Minibinder design against an archaeal dinitrogenase iron-molybdenum cofactor biosynthesis domain-containing protein

Target sequence: MIKIAIPTSKGGLEDKVHESLVRAETFTLVEVKDGKIERIEVVENPHKNEPYGAGSKVAIFLVNNGVNILLTPMDCPKGKAILEAGGVKIIKVKQGKSVKEVIEAFQSSSSGYSLQ

Starting minibinder, 74 residues: SEEERRRALARAIRRVEAEGEGASLATLLELERAMASAGLLDEEERRFARRARNDPRKYRDILMSILRDRLGIQ

Predicted structure:
Amino acid sequence: MIKIAIPTSKGGLEDKVHESLVRAETFTLVEVKDGKIERIEVVENPHKNEPYGAGSKVAIFLVNNGVNILLTPMDCPKGKAILEAGGVKIIKVKQGKSVKEVIEAFQSSSSGYSLQ
Amino acid sequence: SEEERRRALARAIRRVEAEGEGASLATLLELERAMASAGLLDEEERRFARRARNDPRKYRDILMSILRDRLGIQ
């Protein structure tokens, strides 16, 4: 079971990757087992309006939600150490792609360490 | 007082910096306490960081990441 997080607005497979990790309205959490989507959950970002420390707070939030992989359009320099300490792999994706598109792309590439 | 808390935090930061990547658990616990006392570490963040106490490098990196984010430092 792998839990994948994507920053979104209203959330869901048809929503688009939000332009910002830390200011996203929601995170869409997609649970995948054996290449198959088992569960989709949309959670509100409790830190979207934090004036300071939002990056580290979002990072802790994602780790505490059991996230294994974060598909994000932006680097997360302020939360990177926290995400990595929590075992979260950070993968950069293009904003504006649908959640479905980035999940499918991830699934295709996750078996392809040898792809040149 | 706030001044005493600020000074304790500065001391703790200097000790962590002086010890580097090899900072001891005792030094990192002092930093954690000083950060919490100064309002720079809420209870959820504190609980999260404490889970890494058995890996001092990870514990240090978490505390320093929270501190820098709160202070707006790179």

The site on the target centres on a helical stretch from Ala54 to Asn64, the loop just before it (Tyr52 and Gly53), and a neighbouring loop and helix from Lys78 to Gly86. Target residues Ile60, Val63, Ile82 and Ala85 offer a nonpolar surface, with Lys57 and Lys78 providing positive charge nearby. The binder meets this site with its third and fourth helices and the loop residue Asp42.

All structures and binding effects described here come from computation, and none has been measured. Each variant is compared with the baseline, the best design up to that point, which is initially the starting sequence.

1. With p.Phe48Val, computed binding goes down sharply. In the baseline, Phe48 on the binder's third helix lies against target Ile60, Val63 and Ile82, bridging the two helical parts of the site. The valine variant yields no reliable model of the complex, so there are no new contacts to inspect. Valine is still hydrophobic, but it is probably too short to cover the same surface.

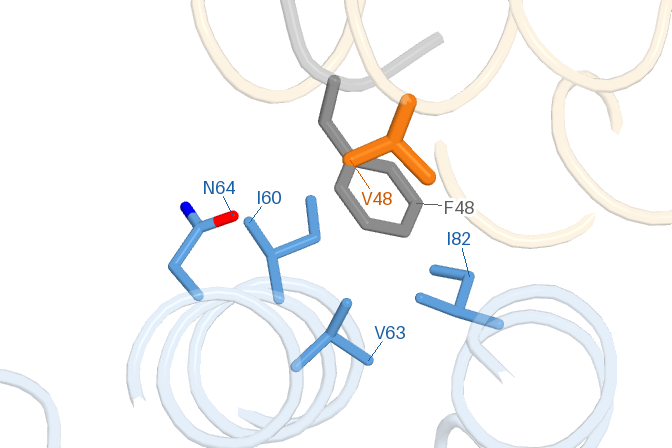
The p.Phe48Val mutation, with the old side chain in gray, the new one in orange, and target Ile60, Val63, Asn64 and Ile82 in blue. These views use one predicted model apiece and draw its polar contacts as dashes; only those that persist from model to model count as bonds in the text.

2. Computed binding is essentially unchanged by p.Asp61Asn. Asp61, on the binder's fourth helix, only grazes target Ala81, and asparagine does the same. The negative charge seems to contribute little at this peripheral position, and the baseline keeps its aspartate.

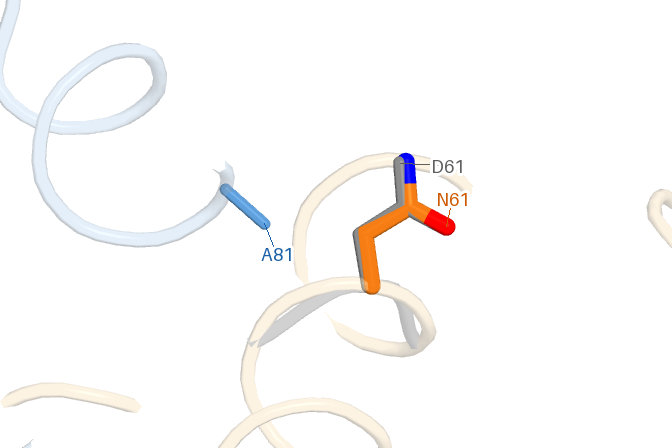
Close-up of p.Asp61Asn with target Ala81.

3. The p.Arg70Phe mutation makes computed binding go up. Arg70, on the binder's fourth helix, rests against target Tyr52 but also puts a positive charge close to target Lys57. Phenylalanine keeps the Tyr52 contact, now between aromatic residues, and removes the likely repulsion. Either effect could account for the gain. Elsewhere, binder Glu45 now packs against Lys57 and binder Asp69 against target Gly55, while binder Ser65 loses its hydrogen bond to the target's Lys78 backbone. This variant becomes the baseline.

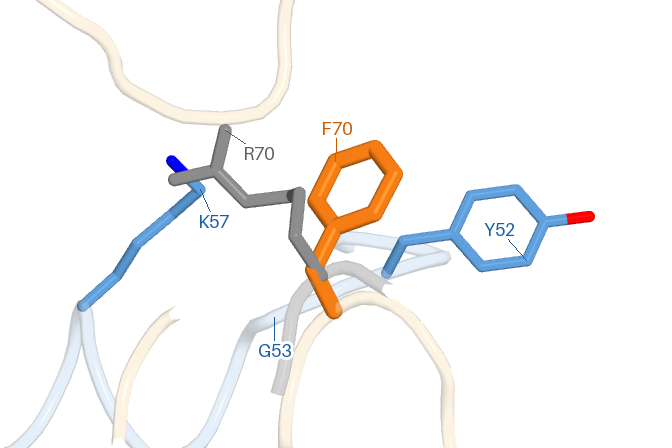
Target Tyr52, Gly53 and Lys57 around the p.Arg70Phe mutation.

4. For p.Asp69Thr, computed binding goes down a long way. Asp69, also on the binder's fourth helix, hydrogen-bonds to the backbone of target Gly55 and Ser56 and to the Ser56 side chain. These residues lie at the start of a helix, where exposed amide groups typically make a good seat for a carboxylate. Threonine still touches target Gly53, Gly55 and Ser56 but makes none of those bonds, which probably explains the loss. A new hydrogen bond from binder Glu45 to Ser56 does not make up for it.

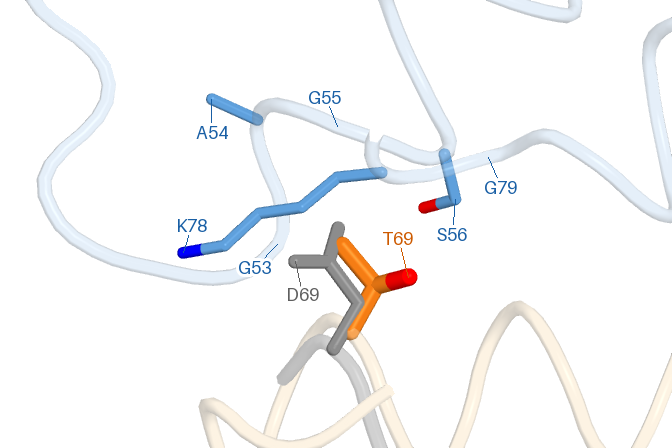
The p.Asp69Thr mutation beside target Gly53 to Ser56, Lys78 and Gly79.

5. Introducing p.Phe48His sends computed binding steeply down. The binder's phenylalanine packing against target Ile60, Val63 and Ile82 gives way to a complex that cannot be modelled with confidence. Histidine retains a flat ring, but a smaller and more polar one. Taken with valine, this suggests that the patch needs a side chain that is both large and nonpolar.

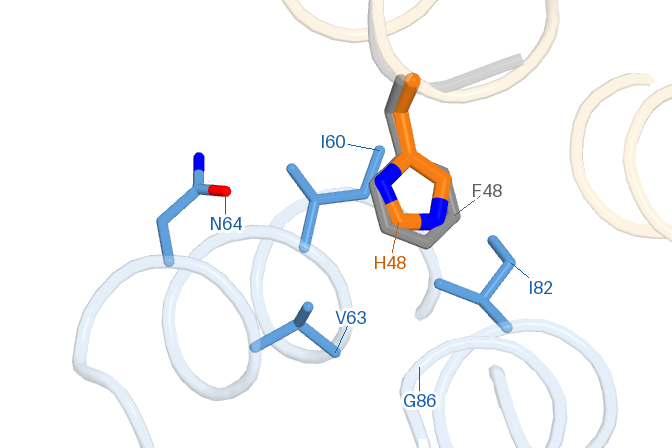
A view of p.Phe48His with target Ile60, Val63, Asn64, Ile82 and Gly86.

6. With p.Ser65Tyr, computed binding goes up. Ser65, on the binder's fourth helix, touches only target Ile82 in the baseline. Tyrosine extends across target Gly79, Ala81 and Ile82 and hydrogen-bonds to the Gly79 backbone, plausibly because its ring covers the nonpolar surface while presenting a hydroxyl at the far end.

The rest of the interface adjusts too. Binder Phe48 gains contact with target Ala85 and Gly86, and binder Lys58 forms a hydrogen bond to the Ala85 backbone. Binder Glu44 leaves target Ile60, and binder Asp69 loses some packing against target Gly55 and Ser56 while keeping its hydrogen bonds. The baseline now carries p.Ser65Tyr/p.Arg70Phe.

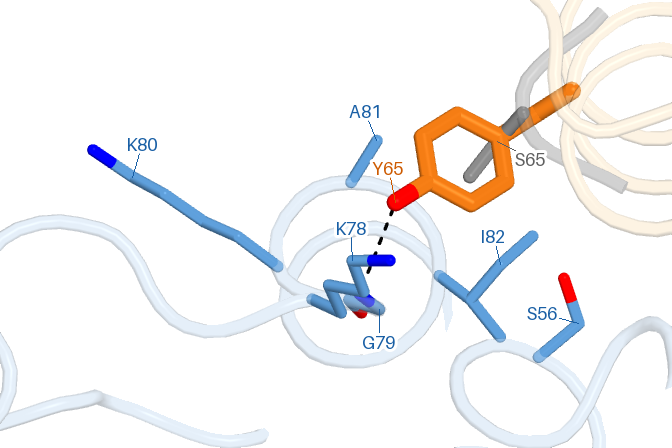
The p.Ser65Tyr mutation shown with target Ser56 and Lys78 to Ile82.

7. Computed binding goes down markedly with p.Tyr65Leu. Leucine preserves the packing against target Ala81 and Ile82, but loses both the contact and the hydrogen bond with Gly79. Binder Phe48, Lys58 and Ile62 also stop packing against target Ala85, despite new contacts elsewhere from binder Ile66 and Asp69. Hydrophobicity alone appears insufficient at position 65.

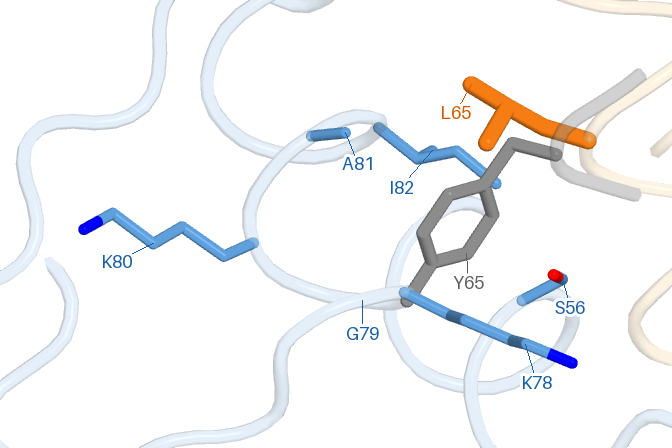
Close-up of p.Tyr65Leu near target Ser56, Gly79, Ala81 and Ile82.

8. The p.Tyr65Thr variant takes computed binding down. Threonine touches only target Ile82, much as the original serine did, and its hydroxyl presumably sits too near the binder's helix to reach Gly79. Binder Phe48 also gives up target Ala85 and Gly86, while binder Glu44 returns to target Ile60. The interface thus largely reverts to its arrangement before the tyrosine. The contacts do not clearly explain why threonine costs less than leucine.

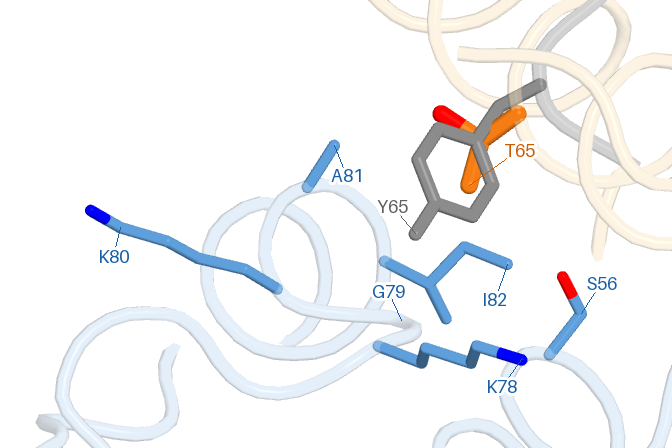
Target Ser56 and Lys78 to Ile82 alongside p.Tyr65Thr.

9. On making p.Glu45Val, computed binding goes down heavily. Glu45, on the binder's third helix, forms a salt bridge with target Lys57 and lies against target Ile60. Valine keeps the Ile60 contact but cannot pair with the lysine. Binder Asp42 loses its own salt bridge to Lys57 as well, and the hydrogen bond from binder Lys58 to target Ala85 disappears. The missing charge is the likeliest cause, though valine also suits a helix less well.

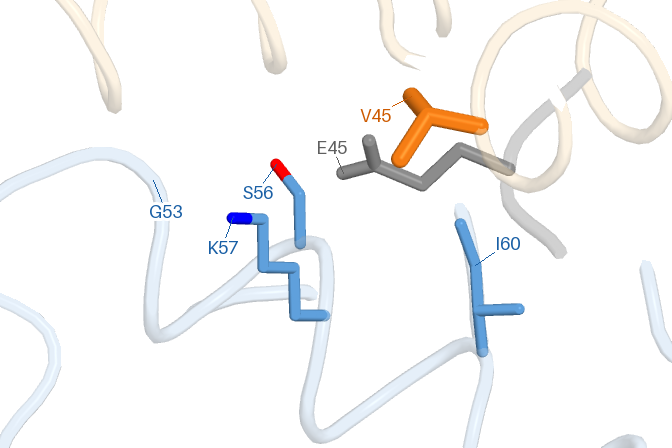
The p.Glu45Val mutation with target Gly53, Ser56, Lys57 and Ile60.

10. Computed binding goes down with p.Arg51Leu. Arg51, on the binder's third helix, hydrogen-bonds to target Asn64 in the starting design, but only brushes Val63 and Asn64 in the current baseline. Leucine makes no persistent contact with the target. So small a change in contacts does not readily explain the result, though a long polar side chain may suit this exposed edge better.

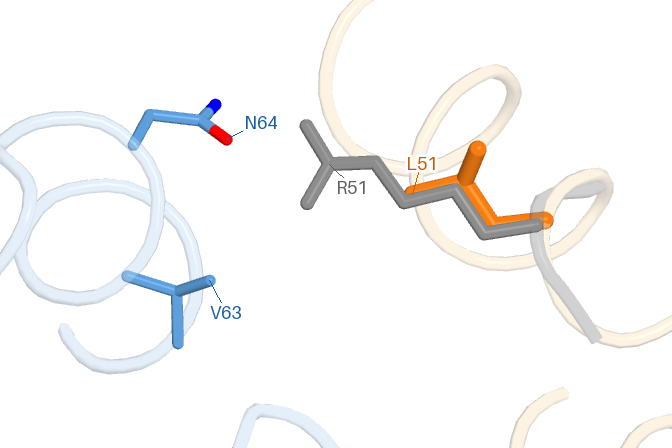
A view of p.Arg51Leu beside target Val63 and Asn64.

11. The p.Glu45Arg mutation drives computed binding far down. The binder's glutamate pairs with target Lys57 and packs against Ile60, whereas the arginine variant has no dependable predicted placement on the target. Reversing the charge would both remove the salt bridge and set a positive group beside the lysine, consistent with a need for an acidic residue here.

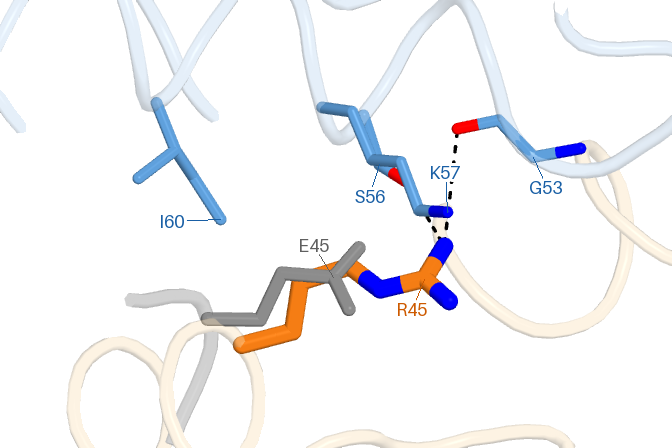
Close-up of p.Glu45Arg among target Gly53, Ser56, Lys57 and Ile60.

12. With p.Tyr65Arg, computed binding goes down substantially. Arginine lies against target Ala81 and Ile82, as leucine does, but it too loses the packing and hydrogen bond at Gly79. Binder Asp69 regains packing against target Ser56, which is not enough to compensate. Length and hydrogen-bonding capacity evidently do not replace tyrosine's ring and hydroxyl. Of the residues tried here, only tyrosine engages Gly79.

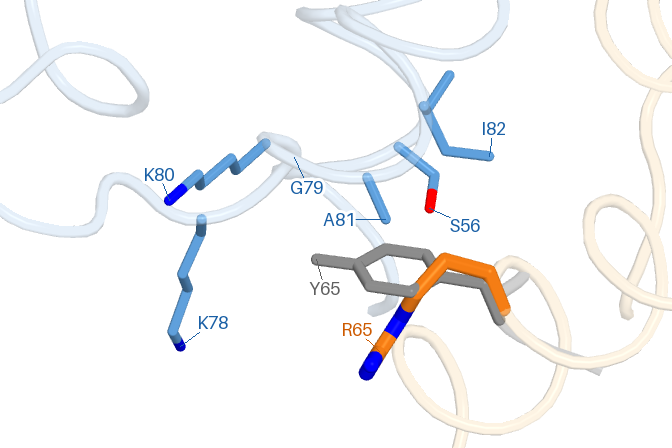
The p.Tyr65Arg mutation next to target Ser56 and Lys78 to Ile82.

13. The p.Asp42Asn variant leaves computed binding about level. Asp42, in the loop before the binder's third helix, forms a salt bridge with target Lys57, while asparagine makes only glancing contact. This bridge appears dispensable, perhaps because it is exposed and binder Glu45 still pairs with the same lysine. The baseline retains Asp42.

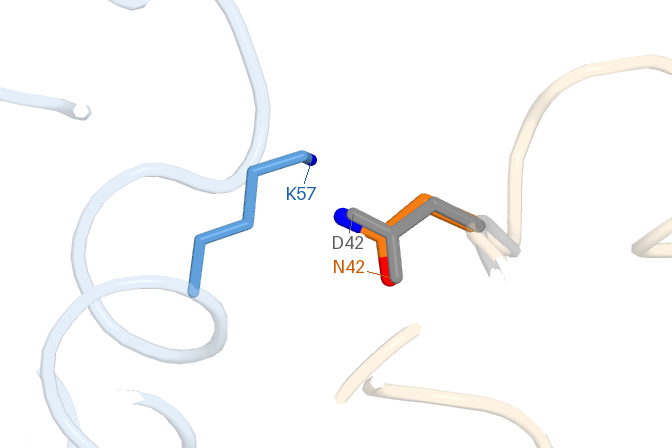
Target Lys57 shown with p.Asp42Asn.

14. For p.Glu45Pro, computed binding goes down severely. Like valine, proline touches target Ile60 but offers no charge to Lys57, and binder Lys58 again loses its hydrogen bond to target Ala85. New packing by binder Tyr65 and Ile66 does not offset this. Proline may also disturb the helix, but the feature shared by all the replacements at position 45 is loss of the carboxylate.

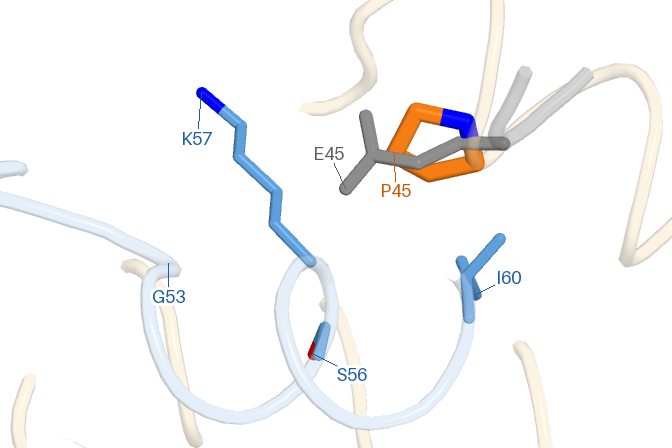
A view of p.Glu45Pro with target Gly53, Ser56, Lys57 and Ile60.

15. Computed binding goes down sharply with p.Asp69Asn. The binder's aspartate packs against target Gly53 and hydrogen-bonds to Gly55 and Ser56, but with asparagine the position of the binder becomes uncertain. Since the two side chains are nearly the same shape, the result points to the negative charge and paired acceptor oxygens. The same mutation has little effect at positions 42 and 61, which shows how much its setting matters.

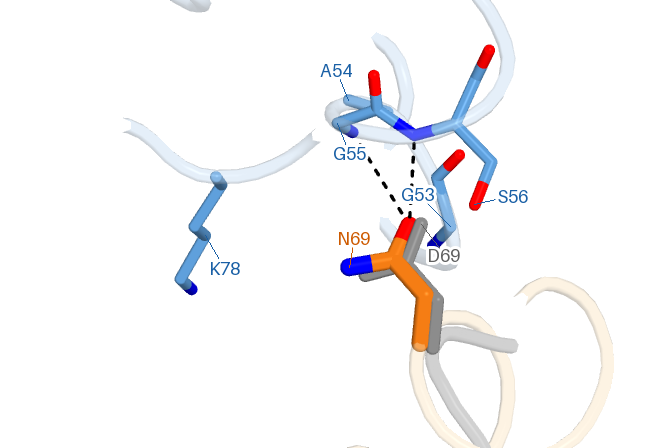
The p.Asp69Asn mutation near target Gly53 to Ser56 and Lys78.

16. Finally, p.Asp69Ser brings computed binding down by a wide margin. No convincing complex emerges in place of the one in which binder Asp69 bonds to target Gly55 and Ser56. Serine is shorter and neutral. Together with threonine and asparagine, it suggests that polarity alone cannot satisfy the start of this target helix.

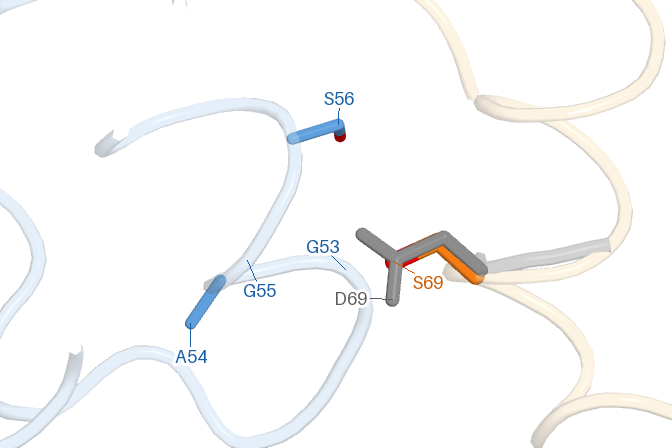
Close-up of p.Asp69Ser with target Gly53, Ala54, Gly55 and Ser56.

The best design overall is variant 6, carrying p.Ser65Tyr/p.Arg70Phe. Its computed binding is far above that of the starting design, and its interface is predicted with confidence.

Final sequence: SEEERRRALARAIRRVEAEGEGASLATLLELERAMASAGLLDEEERRFARRARNDPRKYRDILMYILRDFLGIQ

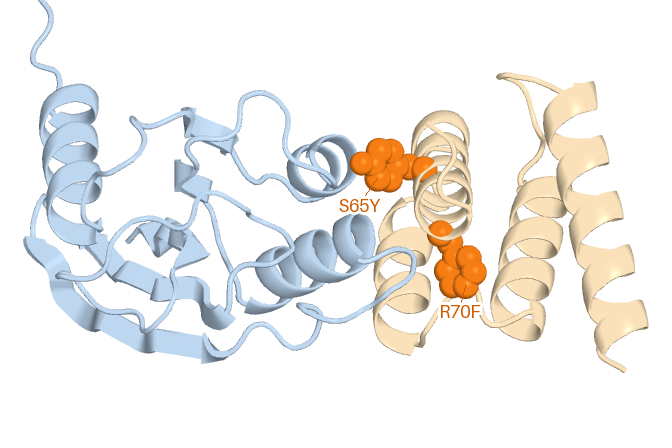
The whole final complex, with the target in pale blue, the binder in pale orange, and the side chains introduced by p.Ser65Tyr/p.Arg70Phe as orange spheres.

For this target, the predictions favor a binder with aromatic packing and precisely placed acidic groups. Binder position 48 calls for a large nonpolar ring over target Ile60, Val63 and Ile82, and position 65 for a tyrosine that covers Ala81 and Ile82 while bonding to the Gly79 backbone. Phenylalanine is preferred to arginine at position 70, beside target Tyr52. Binder Asp69 should meet the start of the target helix at Gly55 and Ser56, and binder Glu45 should pair with target Lys57.

Binder Lys58 and Ile62 complete the modelled interface at target Ala85, though neither is varied here. Arginine is favored over leucine at position 51, while positions 42 and 61 tolerate asparagine. The predictions argue against positive charge near target Lys57, removing the carboxylate at binder position 45 or 69, a smaller or more polar side chain at 48, and giving up the tyrosine at 65.